The starting design is a 125-residue nanobody (VHH) against TsaB from Campylobacterales, a protein required for threonylcarbamoyladenosine formation in tRNA. Its CDR3 loop lies along a target strand and reaches across to the neighboring helix. All structures and binding effects described here are predictions, not measurements.

Target sequence: MRSVDVVVVALSTPLLVGIYEEKQLIESIESSEQSSALLPKLFEELLQRYTIDSITYANGPGSFMAIKISYLFLATLEIVKGIQLFGAWAFAFNDASPIKAMGKLYFHPTPNGVVMAPLGSQQPKPFALPLSWESIAKRSDALPNYILPAV

Starting binder: QVQLQESGGGLVQAGGSLRLSCAASGRTSSIKSFGWFRQAPGKEREFVATIRWSDGRTYYTDSVKGRFTISRDNAKNTVYLQMNSLKPDDTAVYYCAATDHAFSGRLFQLLQDYWGQGTQVTVSS

The predicted pose of the binder on its target:
Amino acid sequence: MRSVDVVVVALSTPLLVGIYEEKQLIESIESSEQSSALLPKLFEELLQRYTIDSITYANGPGSFMAIKISYLFLATLEIVKGIQLFGAWAFAFNDASPIKAMGKLYFHPTPNGVVMAPLGSQQPKPFALPLSWESIAKRSDALPNYILPAV
Amino acid sequence: QVQLQESGGGLVQAGGSLRLSCAASGRTSSIKSFGWFRQAPGKEREFVATIRWSDGRTYYTDSVKGRFTISRDNAKNTVYLQMNSLKPDDTAVYYCAATDHAFSGRLFQLLQDYWGQGTQVTVSS
């Protein structure tokens, strides 16, 4: 079977899943289905067709429930199938633009981490999958990143 | 709920052409990708082609690449399969399929939400 790396961005609707072969994006899935319903169906099929070397998921900042749901499923795959799970900053998937937090506040990237502030002049961008898997800064600590430095 | 209705099948001589149509009705605004599958007698259903609804990106199985063209008409919620240079091996029941997920390629064959009833294509030598 062909070897691939998989990237999951389940921070908002739509959910994005990318299939990377030889570190380049070869396929993508975009869905408005909830990750709790889609991810089990999708990975059941992917595991029949590919050897999955790793999964990288957007571990935050972002919606607490969306990150938790995707993490719980993917962490189960890591345990059950022995697939390496990586976390990646959510900002790696939207050109470092603001991410909706709560109320009128957004997560903003800074040199020292993330701050919550109202939306400024920079507008949120939709999440997208990079063409290069290597361009995604990955962390072996795949725990959800809900707790951010206060400003 | 979505209903898919294929049409345009029939008998054609090798080297000839046919155009299949698939008209979608019902809650069609949720559909993000369409595709065609085919099933020859005694064989498993196989993927033929897919089109992503938003931007028209297409993907074809190798055996039809260069001979078949999938296209869409957004106003009519209709997908077409133009089949040229037909071979006896193309003889099959052709099924239209659709899904609420947007696929960029062959992984369309993983998650089909809706199926048509099929249309017979017979290519005589």

Numbering is sequential along each chain, without an antibody scheme. The binder's Ala102 and Ser104 pair backbone to backbone with target Glu30 and Ser28, while its His101 hydrogen-bonds to target Ser31 and Glu33. Binder Phe103, Leu107 and Leu110 cover parts of the strand and helix. Each step mutates the best design so far, called the reference.

## Step 1: R57G and Q112M

Neither binder Arg57, in CDR2, nor Gln112, in CDR3, touches the target steadily. With both replaced, computed binding goes up sharply, and this variant becomes the reference.

The new residues make no steady contact either, but the pose shifts: binder His101 reaches target Leu38, and binder Arg106 forms a salt bridge with target Glu45. The benefit appears indirect and cannot be assigned to either mutation.

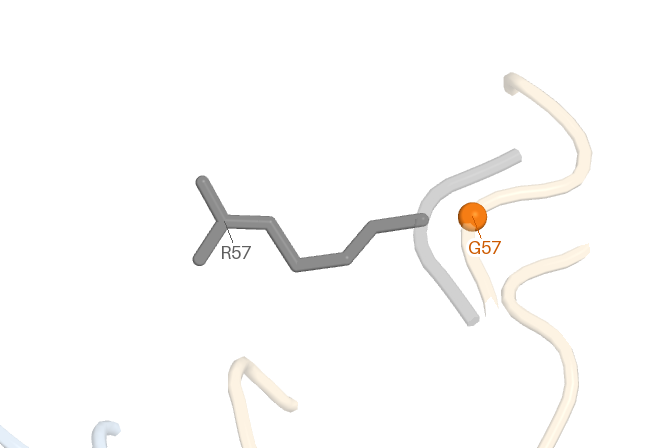
R57G is shown with no target residue near enough to draw; close-ups color the old side chain gray, the new one orange and target residues blue. Each close-up shows one of several predicted models, with close polar atoms joined by dashes; the text goes by what most predictions agree on, which may be fewer bonds.

## Step 2: F108S and L110Q

In CDR3, Phe108 now rests against target Ile29, Leu42, Glu45 and Leu46, and binder Leu110 against target Glu44 and Glu45. The modelled interface deteriorates when both become polar.

Ser108 hydrogen-bonds to Glu45, and Gln110 keeps only a backbone bond to it. One polar contact probably cannot repay the lost packing.

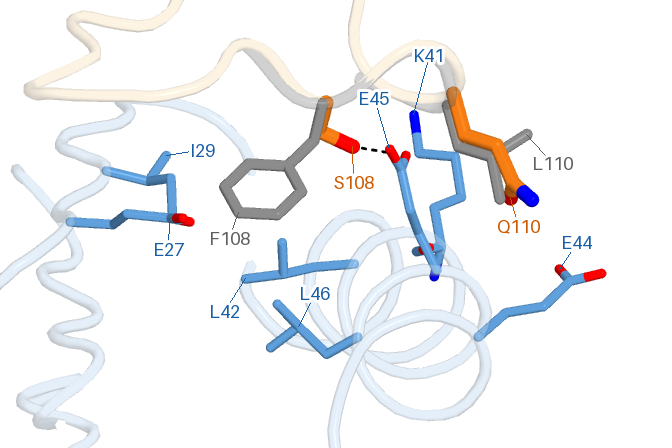
F108S and L110Q appear with target Glu27, Ile29, Lys41, Leu42, Glu44, Glu45 and Leu46.

## Step 3: L110N

Binder Leu110, lying against the helix's Glu44 and Glu45, changes alone. Computed binding goes up, and L110N is carried forward.

Asn110 keeps the backbone bond to Glu45, packs against target Lys41 and Glu45, and hydrogen-bonds to the Lys41 backbone. Binder Phe108 also gains target Ile19 and Tyr50. A short, neutral amide seems to suit this charged surface.

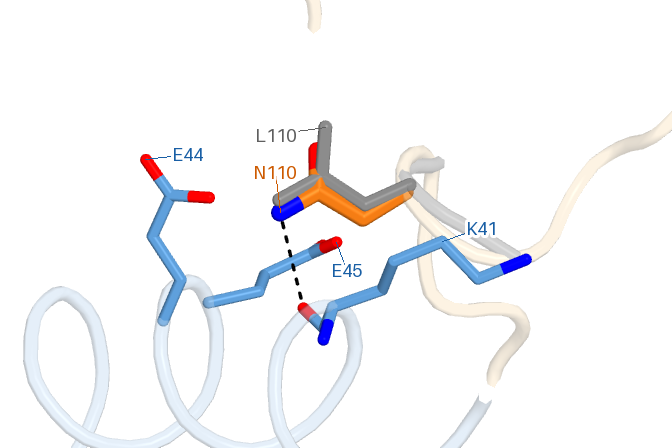
L110N is drawn beside target Lys41, Glu44 and Glu45.

## Step 4: F103D and F108W

Binder Phe103 covers target Ile29, while binder Phe108 fills the largely hydrophobic groove between strand and helix. With these mutations, the modelled interface deteriorates greatly.

Asp103 still touches Ile29 and Trp108 still packs broadly, although binder His101 loses target Leu38. The contacts explain little; a charge against isoleucine or an oversized ring could be responsible.

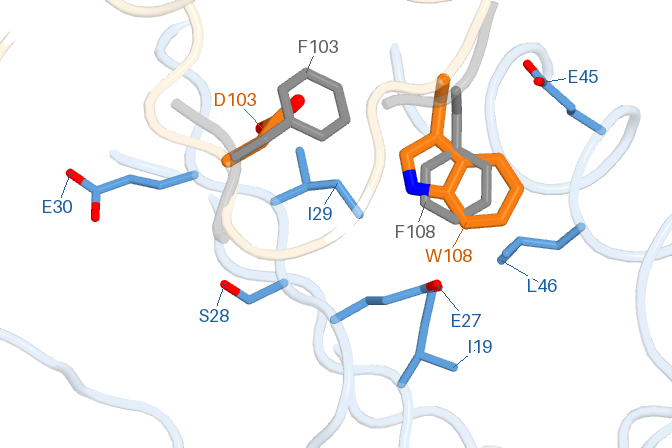
F108W and F103D appear with target Ile19, Glu27 through Glu30, Glu45 and Leu46.

## Step 5: N110H

Histidine replaces binder Asn110, whose side chain bonds to the backbone of target Lys41. Computed binding goes down.

His110 hydrogen-bonds to target Glu45 but leaves Lys41, and binder Phe108 loses target Ile19 and Tyr50. Polarity alone is apparently insufficient without the amide's geometry.

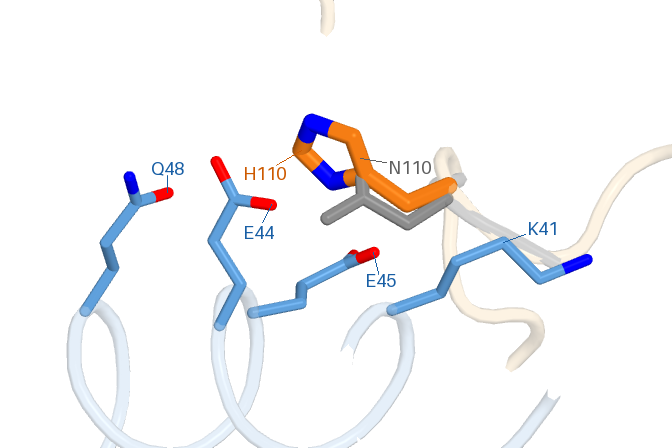
N110H is shown near target Lys41, Glu44, Glu45 and Gln48.

## Step 6: N110W

The same asparagine, seated against target Lys41 and Glu45, becomes tryptophan. The result is a large fall in computed binding.

The binder adopts a different pose, with Trp110 among target Ile19, Ile29, Leu42 and Leu46. The large ring probably competes for the groove that binder Phe108 occupies in the reference.

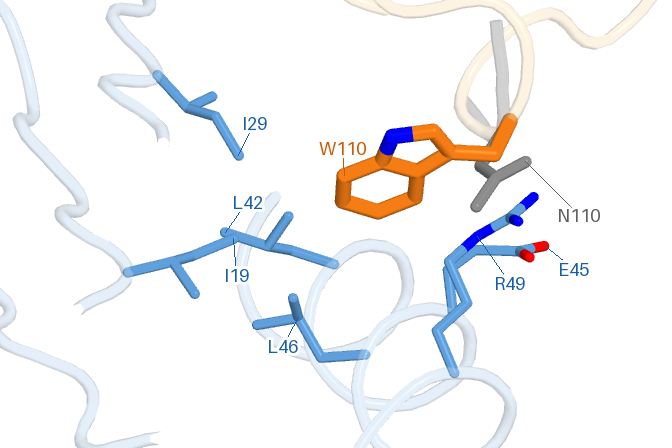
N110W, with the old binder laid onto the new pose, appears among target Ile19, Ile29, Leu42, Glu45, Leu46 and Arg49.

## Step 7: S104T

Binder Ser104 pairs through its backbone with target Ser28. With threonine here, computed binding is essentially unchanged, and the reference keeps serine.

Thr104 preserves the pairing and adds a hydrogen bond to Ser28, while binder Phe108 loses target Tyr50. The backbone may matter more than the side chain here.

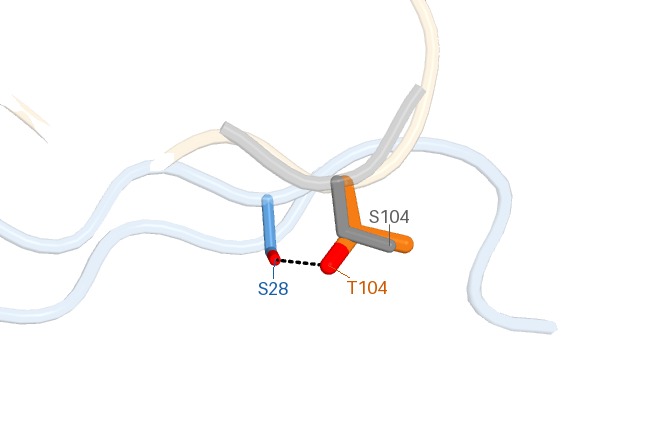
S104T is drawn opposite target Ser28.

## Step 8: N110D and L111I

Binder Asn110 bonds to the helix, and its neighbor Leu111 touches target Ile29, Leu38, Lys41 and Leu42. Changing both makes the modelled interface deteriorate.

Asp110 loses the Lys41 bond and brings negative charge close to target Glu44 and Glu45, while Ile111 no longer reaches Ile29. Repulsion is a plausible cause, though the two effects cannot be separated.

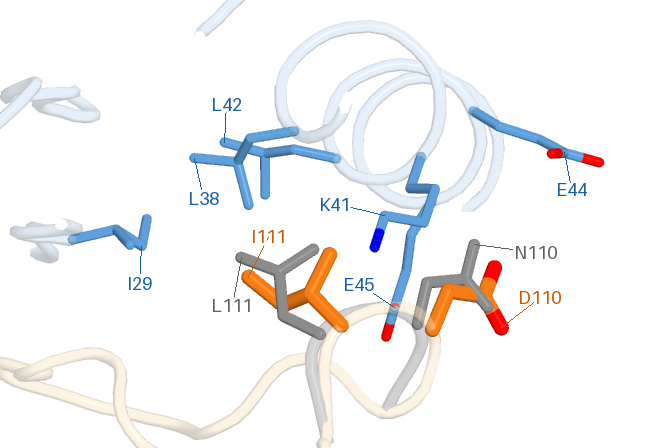
L111I and N110D appear with target Ile29, Leu38, Lys41, Leu42, Glu44 and Glu45.

## Step 9: L111M

Methionine replaces binder Leu111, which spans target Ile29 and the helix. Computed binding drops steeply.

Met111 retains only target Leu38 and Leu42, and binder Phe108 loses target Ile19, Ile29 and Tyr50. Extra hydrogen bonds from binder Ser104 do not compensate. Leucine's branched shape may support packing across the loop.

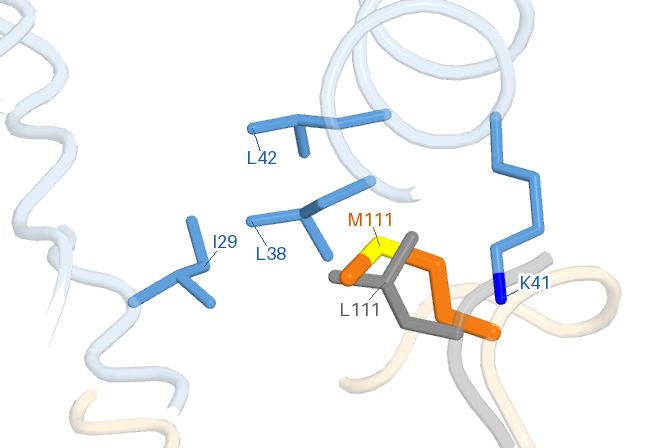
L111M is shown with target Ile29, Leu38, Lys41 and Leu42.

## Step 10: A102P

Binder Ala102, the backbone partner of target Glu30, becomes proline. The modelled interface deteriorates severely.

No reliable pose emerges, so new contacts cannot be described. Proline lacks a backbone NH and restricts the chain, which likely disrupts strand pairing.

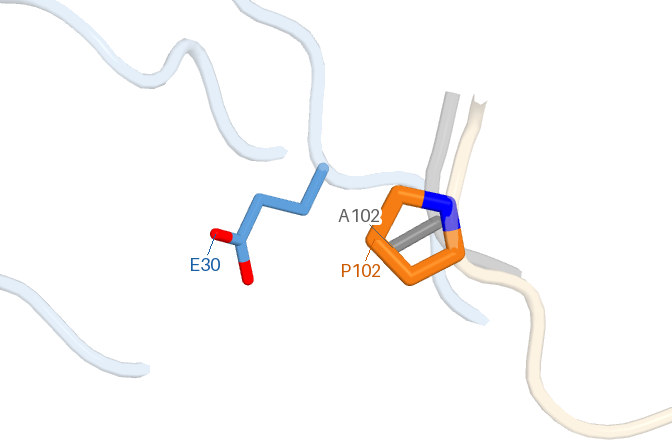
A102P is drawn beside target Glu30.

## Step 11: R106I

Binder Arg106 lies against target Glu27 and the like-charged Arg49, and forms a salt bridge with target Glu45. Substituting isoleucine sends computed binding down.

Ile106 keeps the packing but has no charge, and binder Phe108 and Leu111 lose target Tyr50 and Ile29, respectively. Arginine's attraction to the acidic surroundings may outweigh its repulsion from Arg49.

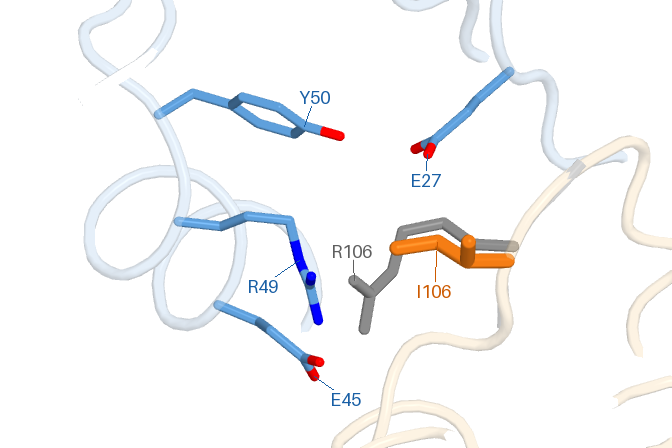
R106I appears with target Glu27, Glu45, Arg49 and Tyr50.

## Step 12: G105W and F108I

Binder Gly105 only grazes target Ile26 and Glu27, whereas binder Phe108 sits in the groove. Together, the mutations lower computed binding greatly.

The binder can no longer be placed with confidence. The loop may need glycine's flexibility, the groove may need a ring, or both.

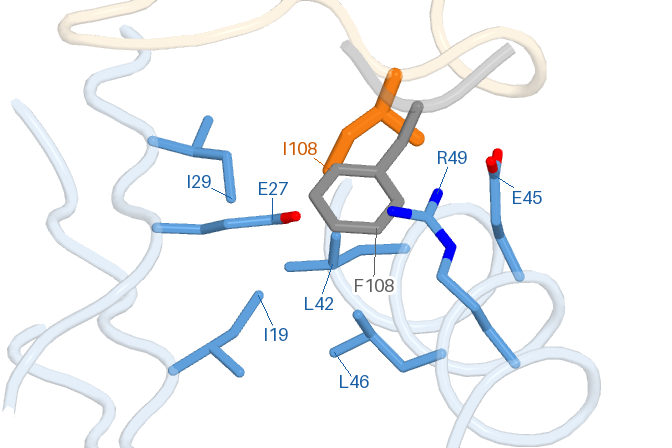
F108I is shown among target Ile19, Glu27, Ile29, Leu42, Glu45, Leu46 and Arg49.

## Step 13: R106K and F108K

Lysines replace the binder's salt-bridging Arg106 and groove-filling Phe108. The modelled interface deteriorates.

Lys106 loses the bridge yet remains near target Arg49. Lys108 forms its own bridge to target Glu27 but packs only against target Glu45 and Leu46. The new ion pair probably recovers too little of what is lost.

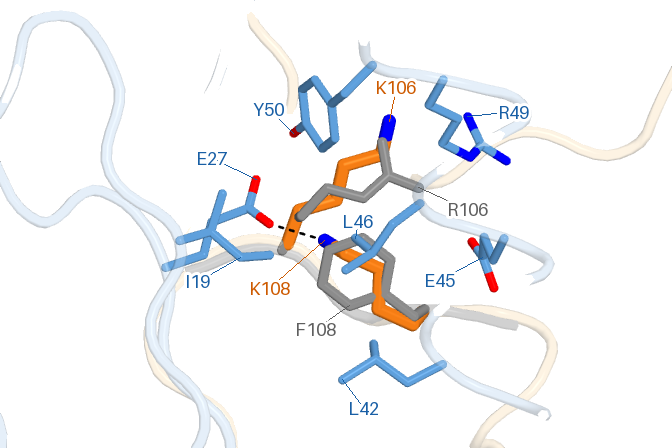
F108K and R106K appear with target Ile19, Glu27, Leu42, Glu45, Leu46, Arg49 and Tyr50.

## Step 14: S104R and F108Y

Binder Ser104 pairs with target Ser28, and binder Phe108 touches target Glu27 as well as the groove's hydrophobic residues. The modelled interface improves, and both mutations enter the reference.

Arg104 keeps the backbone pairing. Tyr108 packs less widely, against target Glu27, Leu42, Glu45 and Leu46, but hydrogen-bonds to Glu27. Combining a ring with a polar tip may explain the gain, although Arg104 could also contribute.

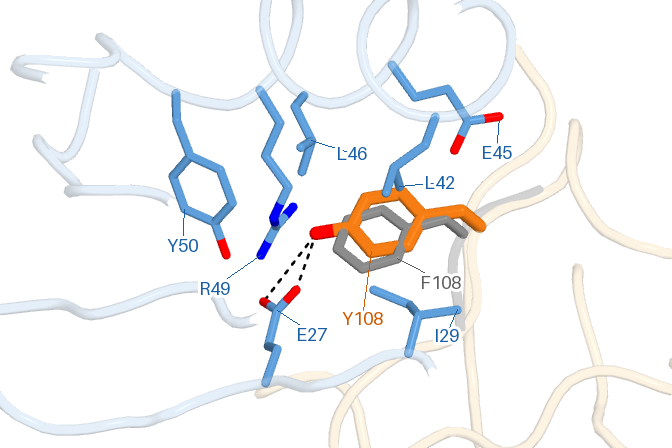
F108Y is drawn with target Glu27, Ile29, Leu42, Glu45, Leu46, Arg49 and Tyr50.

## Step 15: A102G and Y108K

Binder Ala102 pairs with target Glu30, and binder Tyr108 bonds to target Glu27 from the groove. Computed binding goes down when both change.

Gly102 keeps the pairing, and Lys108 forms a salt bridge with Glu27 while touching the same helix residues. The contacts offer no clear explanation, but both replacements are more flexible and may cost more to order.

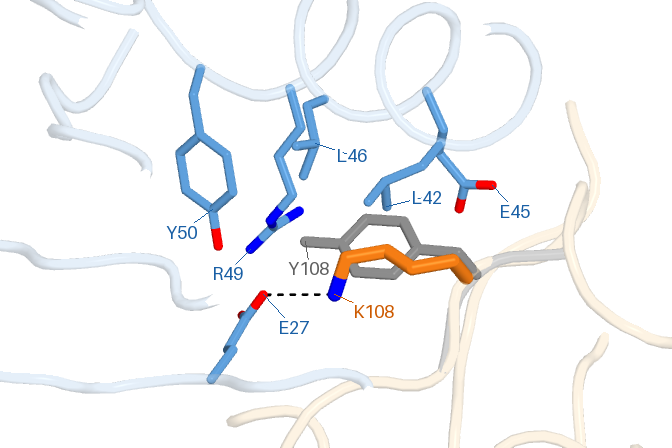
Y108K appears with target Glu27, Leu42, Glu45, Leu46, Arg49 and Tyr50.

## What the predictions favor

The best design comes from step 14 and carries R57G, S104R, F108Y, L110N and Q112M. Its interface is confidently modelled, and its computed binding is far above that of the start.

Final binder: QVQLQESGGGLVQAGGSLRLSCAASGRTSSIKSFGWFRQAPGKEREFVATIRWSDGGTYYTDSVKGRFTISRDNAKNTVYLQMNSLKPDDTAVYYCAATDHAFRGRLYQNLMDYWGQGTQVTVSS

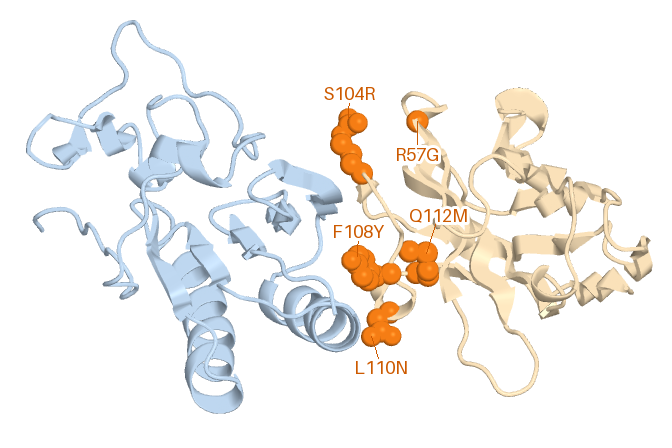
The final complex shows the target in pale blue, the binder in pale orange and side chains that differ from the start as orange spheres.

The predictions favor a CDR3 that pairs with the target strand through binder positions 102 and 104, with His101 and Phe103 packing alongside. Alanine suits 102, whereas 104 accommodates serine, threonine or arginine. The groove favors tyrosine or phenylalanine at binder 108, although every change there comes paired with another mutation. Single mutations give firmer support for the binder residues along the helix: a long, positive arginine at 106, a small, neutral asparagine at 110 and a branched leucine at 111. Binder Gly57 and Met112 are favored as a pair, apparently through the pose.

In the binder, the predictions disfavor proline at 102, isoleucine at 106, rings at 110 and methionine at 111. Less directly, they argue against acids at 103 or 110, bulk at 105, and small, flexible or oversized replacements for the ring at 108.